Designing a nanobody against a phage tail assembly protein

An asparagine near the start of a helix marks this site on a Hyphomicrobiales phage tail assembly protein: every CDR loop of the starting nanobody touches it. All structures and outcomes here are predicted by computer, not measured.

Target sequence: MSEPVKVKLSTTYKLAGVETDEITIREPKVADLITVESVSNGGGNNAVLTLMIAQLSGATQPEIAQFSISDYKRCSKIVTPFLIEASADGDA

Starting nanobody: QVQLVESGGGLVQAGGSLRLSCAASGYISSIFFTGWYRQAPGKERELVAGIASLFDIEYYADSVKGRFTISRDNAKNTVYLQMNSLKPEDTAVYYCAAISPYLFRYKYWGQGTQVTVSS

Structure prediction before any mutation:
């Protein structure tokens, strides 16, 4: 398992019960993709991406949904390459 | 369904430039990521550069960073790859591909456009 990526946030949020200005995003596994697929139910790009950030960080989607757009973009930059890579490997 | 049409390939001298275009049509609202892939003879297809629909997040392979620039024109539903300082090792068939956000499993591929860089 590759090391998780720490992303510095612009302000302090409460994530998974902890006050922090940092979110840690791990590399996804196949199970994470399956979970997000099941929960998103065709919800579009933002729904999928916020769910994936939540899944990979241990935070909840409502917690991720409270991020500023700039913090969301910072997390998206970390997660997007994983999703591109997964698409190449997980073709059906 | 989504259709992708590549254009802009050709023969160019080393050090030269080309601009590739990937025009999308059909149900394009479902696109999460549009990328340029290339495949040289005897090699596996590799992602060269791409752009995500959210925030226009750009991706570049290490081999092309600083030389290639990706951009998007939303009015024309077209993604461009500006290729500068071309090298013989950039010679390949270049394919445009689009990924749907649903399951990240659906890729739509263009027919490919040949880029040949002579020394």
């Amino acid at each position: 398992m590759s090391e998780p990526v720490k992303v510095k946030l612009s302000t302090t949020y409460k994530l998974a019960g902890v006050e922090t200005d940092e979110i840690t995003i791990r590399e996804p596994k196949v199970a994470d993709l399956i979970t997000v697929e099941s929960v998103s139910n065709g919800g579009g790009n933002n729904a999928v991406l916020t769910l994936m950030i939540a899944q990979l960080s241990g935070a909840t989607q409502p917690e991720i949904a409270q991020f500023s757009i700039s913090d969301y973009k910072r997390c998206s930059k970390i997660v997007t390459p994983f999703l591109i890579e997964a698409s190449a490997d997980g073709d059906a | 369904q989504v259709q992708l049409v590549e254009s802009g390939g050709g023969l160019v001298q080393a050090g030269g430039s080309l601009r590739l275009s990937c025009a999308a049509s059909g149900y394009i609202s479902s696109i999460f990521f549009t990328g340029w892939y290339r495949q040289a003879p005897g090699k596996e297809r590799e992602l060269v550069a791409g752009i995500a629909s959210l925030f226009d997040i750009e991706y570049y392979a290490d081999s092309v960073k600083g030389r290639f620039t990706i951009s998007r024109d939303n009015a024309k539903n077209t993604v461009y790859l500006q290729m500068n300082s071309l090298k013989p090792e950039d010679t390949a068939v270049y394919y445009c591909a689009a990924i749907s956000p649903y399951l990240f499993r659906y890729k739509y591929w263009g027919q490919g456009t040949q880029v040949t860089v002579s020394s």

That asparagine is the target's Asn45. Numbering is sequential along each chain, not by antibody convention. Swaps are always in the binder, and the residues they contact are the target's. Each candidate is made from the template, the best design so far.

1. What follows from F33W in CDR1 and L54D in CDR2, where the phenylalanine rests on Ile84 and the leucine on Asn45 and Asn46? The result is a large predicted loss. No reliable pose emerges, so contacts cannot show whether bulk or charge is responsible.

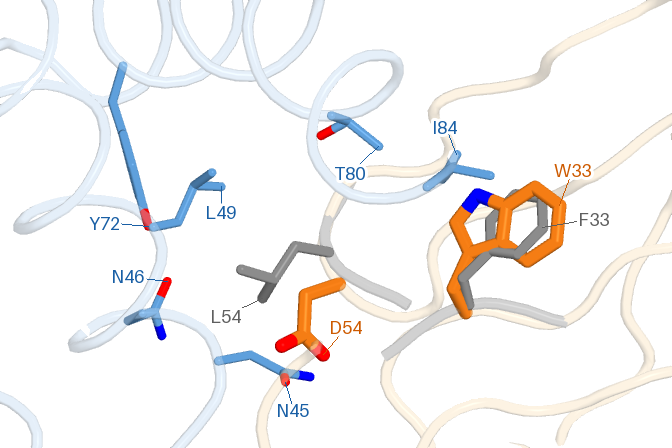
L54D and F33W laid onto the template's pose, with old side chains gray, new ones orange, and target residues, including Asn45, Asn46 and Ile84, blue. In every panel, a dashed line is a polar contact in that particular model; a bond that most other predictions lack is treated as absent in the text.

2. How do A52Q, S53I, P101L and K107R fare, when the alanine grazes Thr80, the serine grazes Asn45, the proline lies against Asn45 and the lysine against Ser87 and Ala88? This candidate outperforms in silico and becomes the template. Binder Gln52 hydrogen-bonds to Thr80, and Leu101 extends to Val48 and Leu83. Binder Arg107 forms a salt bridge with Asp89 and bonds to the backbone of Ile84, Ala88 and Gly90. Better nonpolar packing and polar anchoring may both contribute.

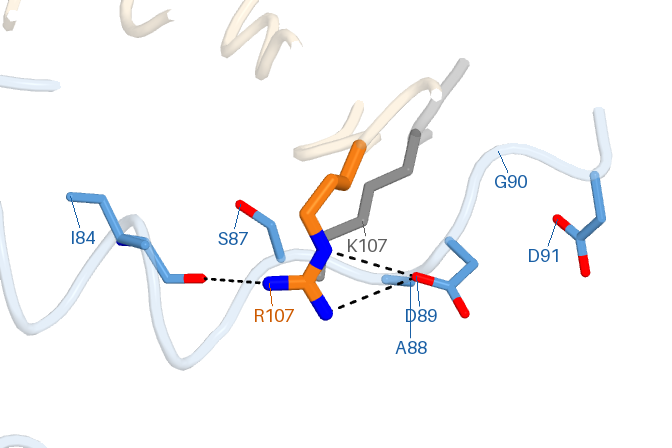
K107R beside target Ile84 and Ser87 through Asp91.

3. Binder Tyr59 bonds to the Lys77 backbone, Leu103 brushes Gly42, Arg105 holds Glu37 and the Ala88 backbone, and Tyr106 covers Gly90. What do Y59N, L103V, R105K and Y106K do? The calculation disfavors them. None of the new residues makes firm contact, which suggests that the lost bonds and packing go uncompensated.

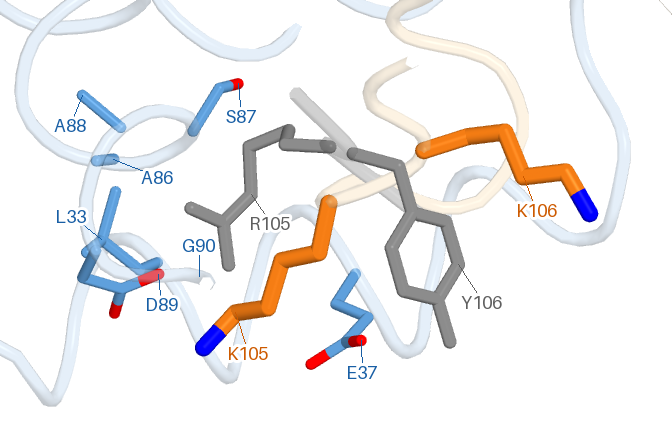
R105K and Y106K with target Glu37, Ser87, Ala88 and Gly90.

4. What about Y102S and R105I in CDR3, replacing a tyrosine that skims Gly42, Gly43 and Asn45 and the arginine paired with Glu37? They bring a predicted gain and are carried forward. Binder Ser102 settles against Gly44, while Ile105 contacts Leu83, Ala86 and Ser87 and keeps the Ala88 backbone bond. Nonpolar packing can apparently stand in for this salt bridge.

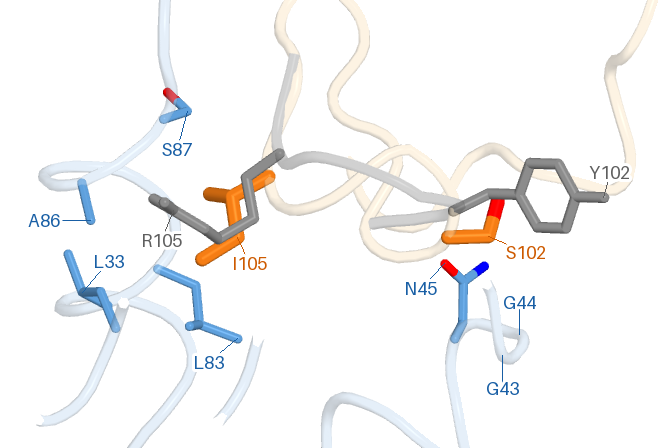
R105I and Y102S with target Gly44, Leu83, Ala86 and Ser87.

5. How does the template respond to F33K and F55Y, with the first ring on Ile84 and the second among Ile69, Tyr72, Lys73 and Ser76? The candidate is expected to be a much weaker binder. It cannot be placed with confidence. Charge beside nonpolar Ile84 is a plausible cause, but the added hydroxyl cannot be excluded.

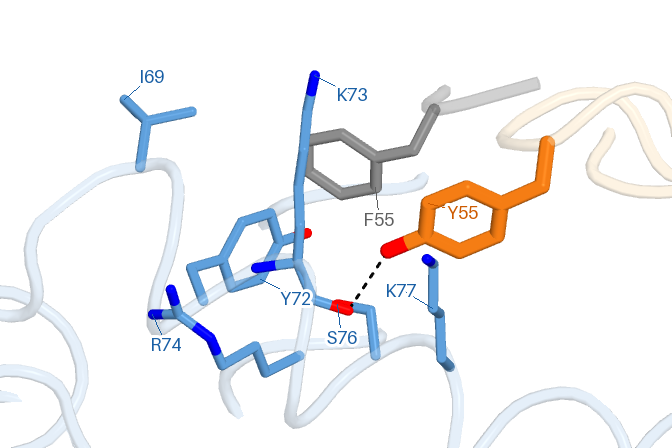
F55Y among target Ile69, Tyr72, Lys73 and Ser76.

6. What comes of S30L, I57L and Y106K, at positions that respectively make a backbone hydrogen bond to Asn45, touch Lys77 and touch Gly90? The calculation favors this candidate, making it the template. Those contacts persist, and binder Leu101 now reaches Leu49. So little changes that the contacts hardly explain the gain.

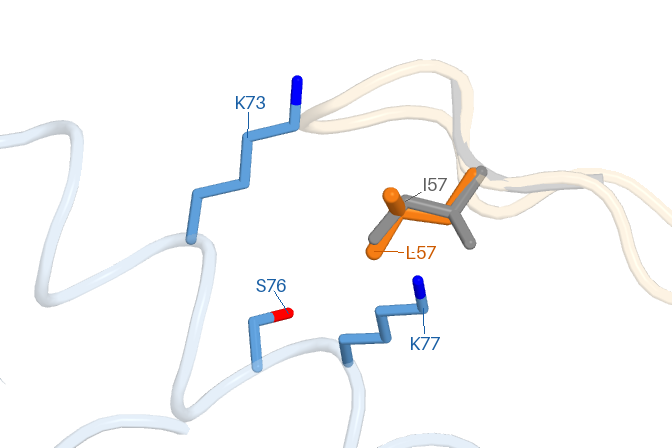
I57L beside target Lys73, Ser76 and Lys77.

7. Binder Ile31 bonds to Asn45, Phe32 and Leu101 share Asn45, Leu49 and Leu83, and Phe104 meets Leu33, Val36, Glu37 and Val48. Where do I31L, F32K, L101F and F104I lead? They underperform badly in silico, with no dependable pose. Burying a lysine among target leucines may be costly, though no swap is isolated.

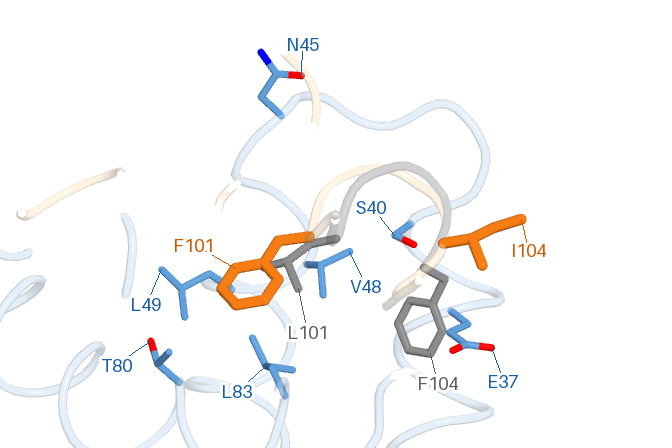
L101F and F104I with target Glu37, Asn45, Val48 and Leu83.

8. What is the effect of F32Y, Q52S, F55I and R107Y, given that binder Phe32 and Gln52 engage Thr80, Phe55 lies by Tyr72, and Arg107 grips Ser87 through Gly90? The predicted loss is large. The nanobody shifts: its Tyr32 bonds to Thr80 but leaves Leu83, Ser52 loses contact, Ile55 slides along the helix, and Tyr107 bonds only to the Glu85 backbone. Releasing several anchors together probably explains it.

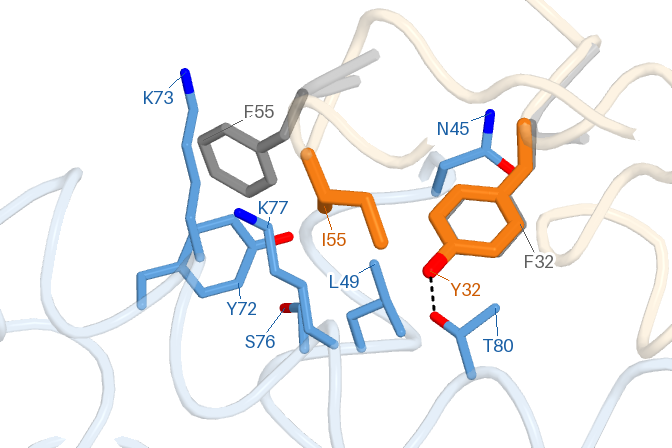
F32Y and F55I with target Asn45, Tyr72, Ser76 and Thr80.

9. Binder Phe33 sits on Ile84, while Ile105 and Arg107 bond to the target's C-terminal tail. How do F33I, I105T and R107G compare? They are strongly disfavored by the calculation. Binder Ile33 still reaches Ile84, but Thr105 and Gly107 let go and the pose moves, pointing to the lost hold on the tail.

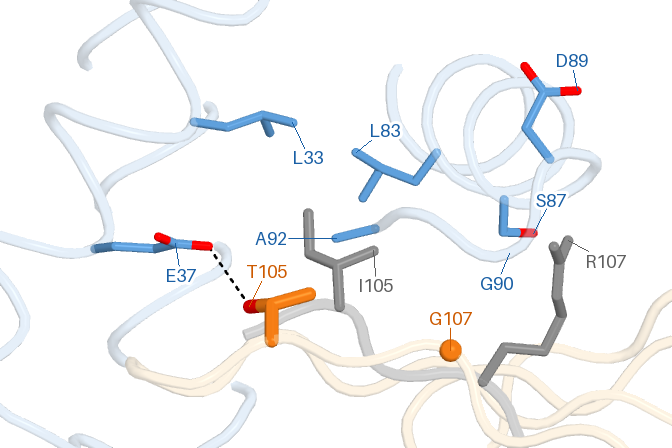
R107G and I105T with target Leu83, Ser87, Asp89 and Gly90.

10. What happens with L54F, I99L, S100A and I105V, where the leucine meets Asn46 and Tyr72, the serine skims Asn45, and the isoleucines cover Leu83, Ile84 and Ser87? A much weaker binder is expected. Its Leu99 and Val105 keep similar partners, but Phe54 moves onto Asn45 and Leu49, while its Phe32 loses Asn45 and Thr80. The new ring may crowd its neighbors.

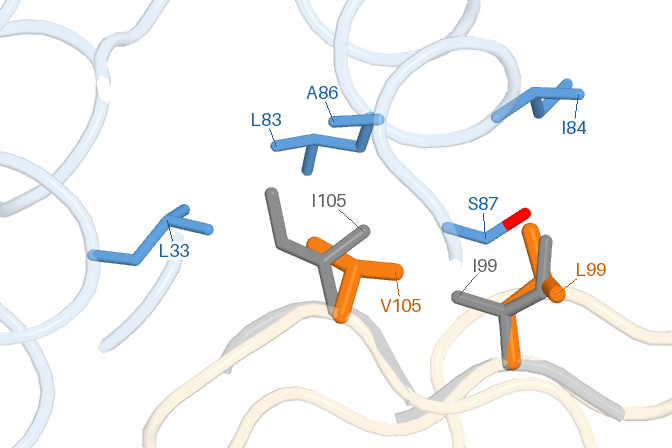
I105V and I99L with target Leu83, Ile84 and Ser87, the old binder laid onto the new pose.

11. Binder Leu30 bonds to Asn45, Leu101 lies against Val48, Leu49 and Leu83, Ser102 brushes Gly43 through Asn45, and Arg107 pairs with Asp89. What do L30S, L101P, S102Y and R107K yield? This return to starting residues underperforms in silico. The proline misses the nonpolar patch, and the lysine keeps Ser87 without the salt bridge or backbone bonds. Either loss could matter.

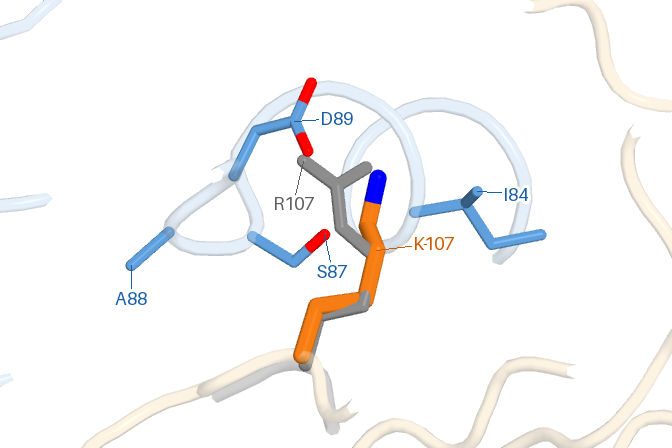
R107K beside target Ile84, Ser87, Ala88 and Asp89.

12. How do S29D, S100T, L103G and F104G fare, when both serines graze Asn45, the leucine has no stable partner, and the phenylalanine spans Leu33, Val36, Glu37 and Val48? They produce a predicted gain and form the new template. The swapped residues make little contact, but binder Ser102 now bonds to the Gly42 backbone. The glycines may let CDR3 bend to fit, offsetting the lost ring.

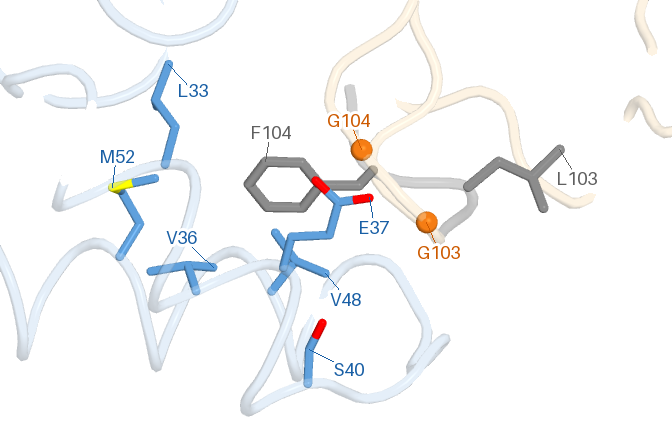
F104G and L103G with target Leu33, Val36, Glu37 and Val48.

13. What about I105F and R107S, where the isoleucine rests on Leu83, the arginine pairs with Asp89, and both bond to Ala88? The calculation disfavors the pair. The phenylalanine turns toward Leu33, Glu37 and Val48, and the serine only skims the tail. Lost backbone pairing is a likely cost.

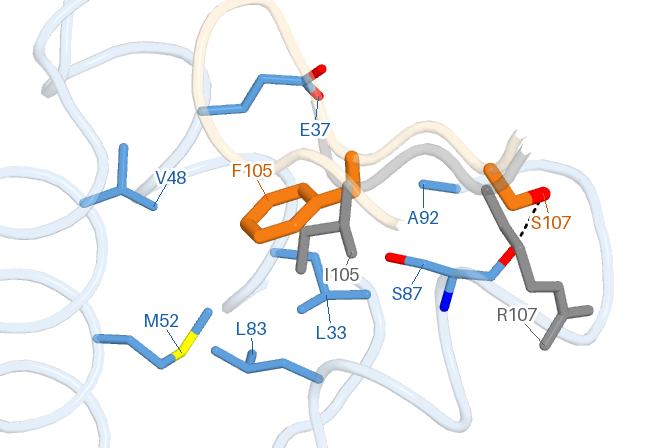
I105F and R107S with target Leu33, Glu37, Leu83 and Ser87.

14. Binder Leu30 now merely brushes Asn45, while Leu54 presses against it. What follows from L30F and L54G? A weaker binder is expected. Its Phe30 makes a backbone bond to Asn45, but Gly54 has no stable partner and Gln52 loses its bond to Thr80. The leucine at position 54 may help seat CDR2.

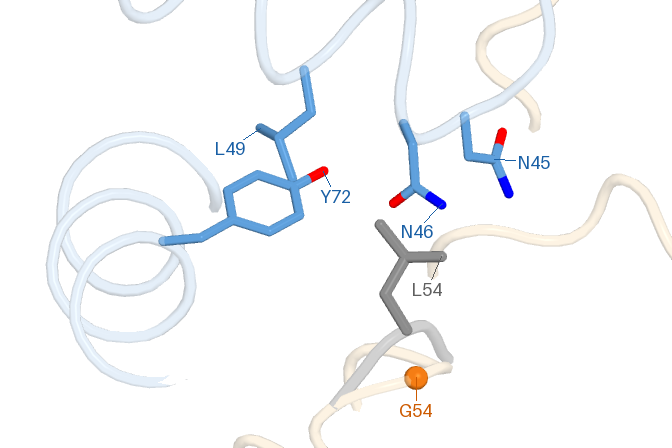
L54G with target Asn45, Asn46, Leu49 and Tyr72.

15. Where do F32L and G104H lead, with the ring set among Asn45, Thr80 and Leu83 and the glycine just reaching Glu37? They lead to a large predicted loss. The histidine hydrogen-bonds to Glu37, but the leucine contacts Asn45 and Leu49 without reaching Thr80 or Leu83. The ring's span across these helices seems worth more than the new bond.

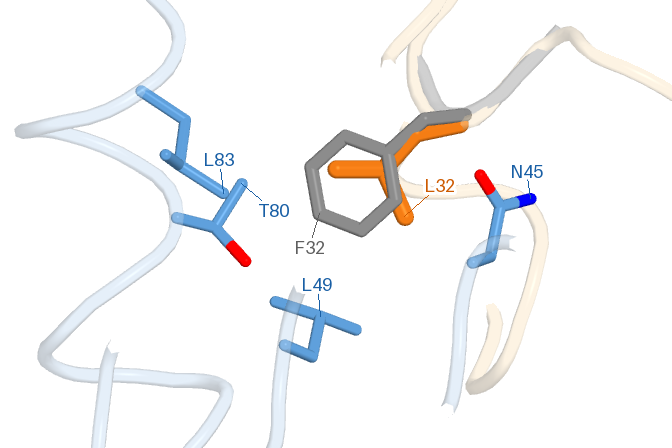
F32L among target Asn45, Leu49, Thr80 and Leu83.

16. Binder Leu30 grazes Asn45, Leu101 covers Asn45, Val48 and Leu83, Ser102 bonds to Gly42 and Gly43, and Arg107 pairs with Asp89. How do L30S, L101D, S102Y and R107K compare? They underperform by a wide margin in silico. The glycine-loop bonds and salt bridge disappear, and the aspartate retains only Val48, a nonpolar partner that probably suits its charge poorly.

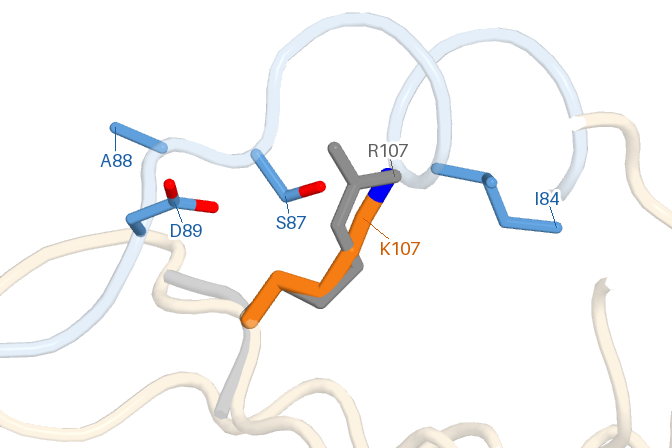
R107K with target Ile84, Ser87, Ala88 and Asp89.

17. What results from I31V, F33L, L57N and I99L, given that binder Ile31 bonds to Asn45, Phe33 and Ile99 share Ile84, and Leu57 lies along Lys73 and Lys77? The outcome is a predicted loss. The asparagine adds a bond to the Lys73 backbone and both new leucines keep Ile84, but the valine loses the Asn45 bond. These mixed changes give no clear cause.

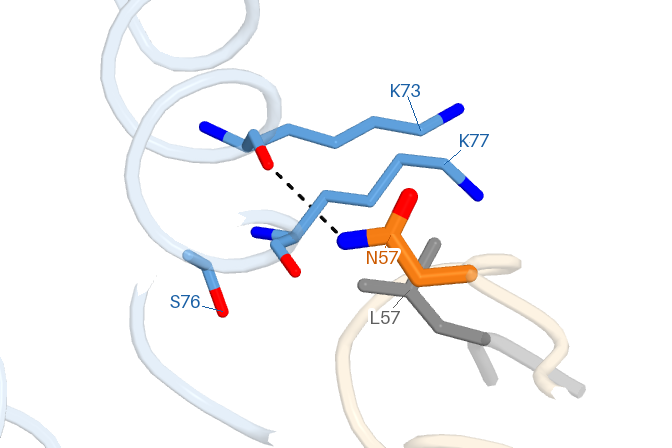
L57N beside target Lys73, Ser76 and Lys77.

18. Binder Phe32 spans Asn45, Thr80 and Leu83, Ile99 meets Ile84 and Ser87, and Gly103 skims Glu37 and Gly42. What do F32W, I99F and G103L do? They are disfavored by the calculation. The new rings keep the same partners, but binder Ile31 and Gln52 lose their bonds to Asn45 and Thr80, suggesting that extra bulk displaces neighbors.

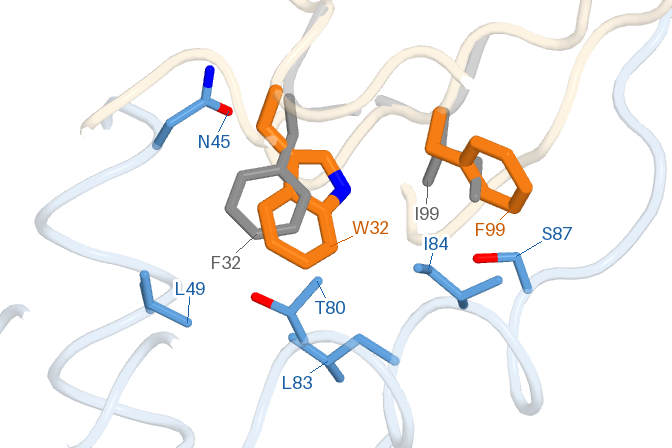
F32W and I99F with target Asn45, Thr80, Leu83 and Ile84.

The best design overall is candidate 12, which also carries the swaps of candidates 2, 4 and 6 and far outperforms the start in silico.

Final nanobody: QVQLVESGGGLVQAGGSLRLSCAASGYIDLIFFTGWYRQAPGKERELVAGIQILFDLEYYADSVKGRFTISRDNAKNTVYLQMNSLKPEDTAVYYCAAITLSGGIKRYWGQGTQVTVSS

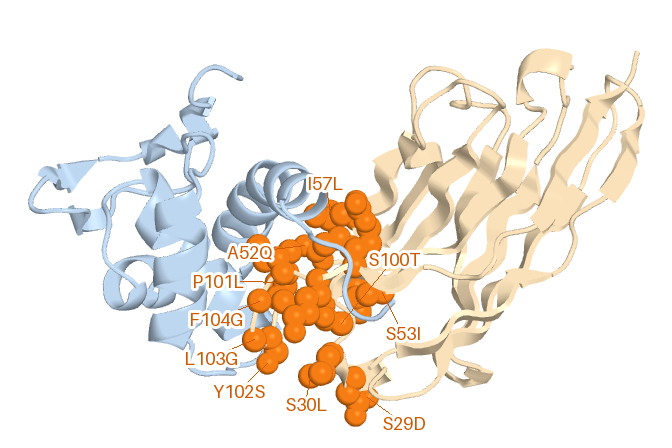
The final complex, with the target pale blue, the binder pale orange, and side chains that differ from the start as orange spheres.

The predictions favor a binder that covers the target's helices with well-fitted nonpolar side chains. Binder Phe32 and Leu101 bridge Asn45 and Leu83, Phe33 and Ile99 cover Ile84, Leu54 meets Asn45, and Phe55 and Leu57 line the stretch from Tyr72 to Lys77. Polar binder residues complete the fit, with Gln52 bonding to Thr80, Tyr59 to the Lys77 backbone, and a small Ser102, followed by glycines, to Gly42 and Gly43. Along the target's tail, the calculations prefer backbone pairing by an aliphatic Ile105 and by Arg107, which also reaches target Asp89.

They disfavor candidates that put charge at binder positions 32, 33, 54 or 101, enlarge the side chains there, shrink Phe32, or release the tail. Because the swaps came in groups, each single-position preference remains an inference.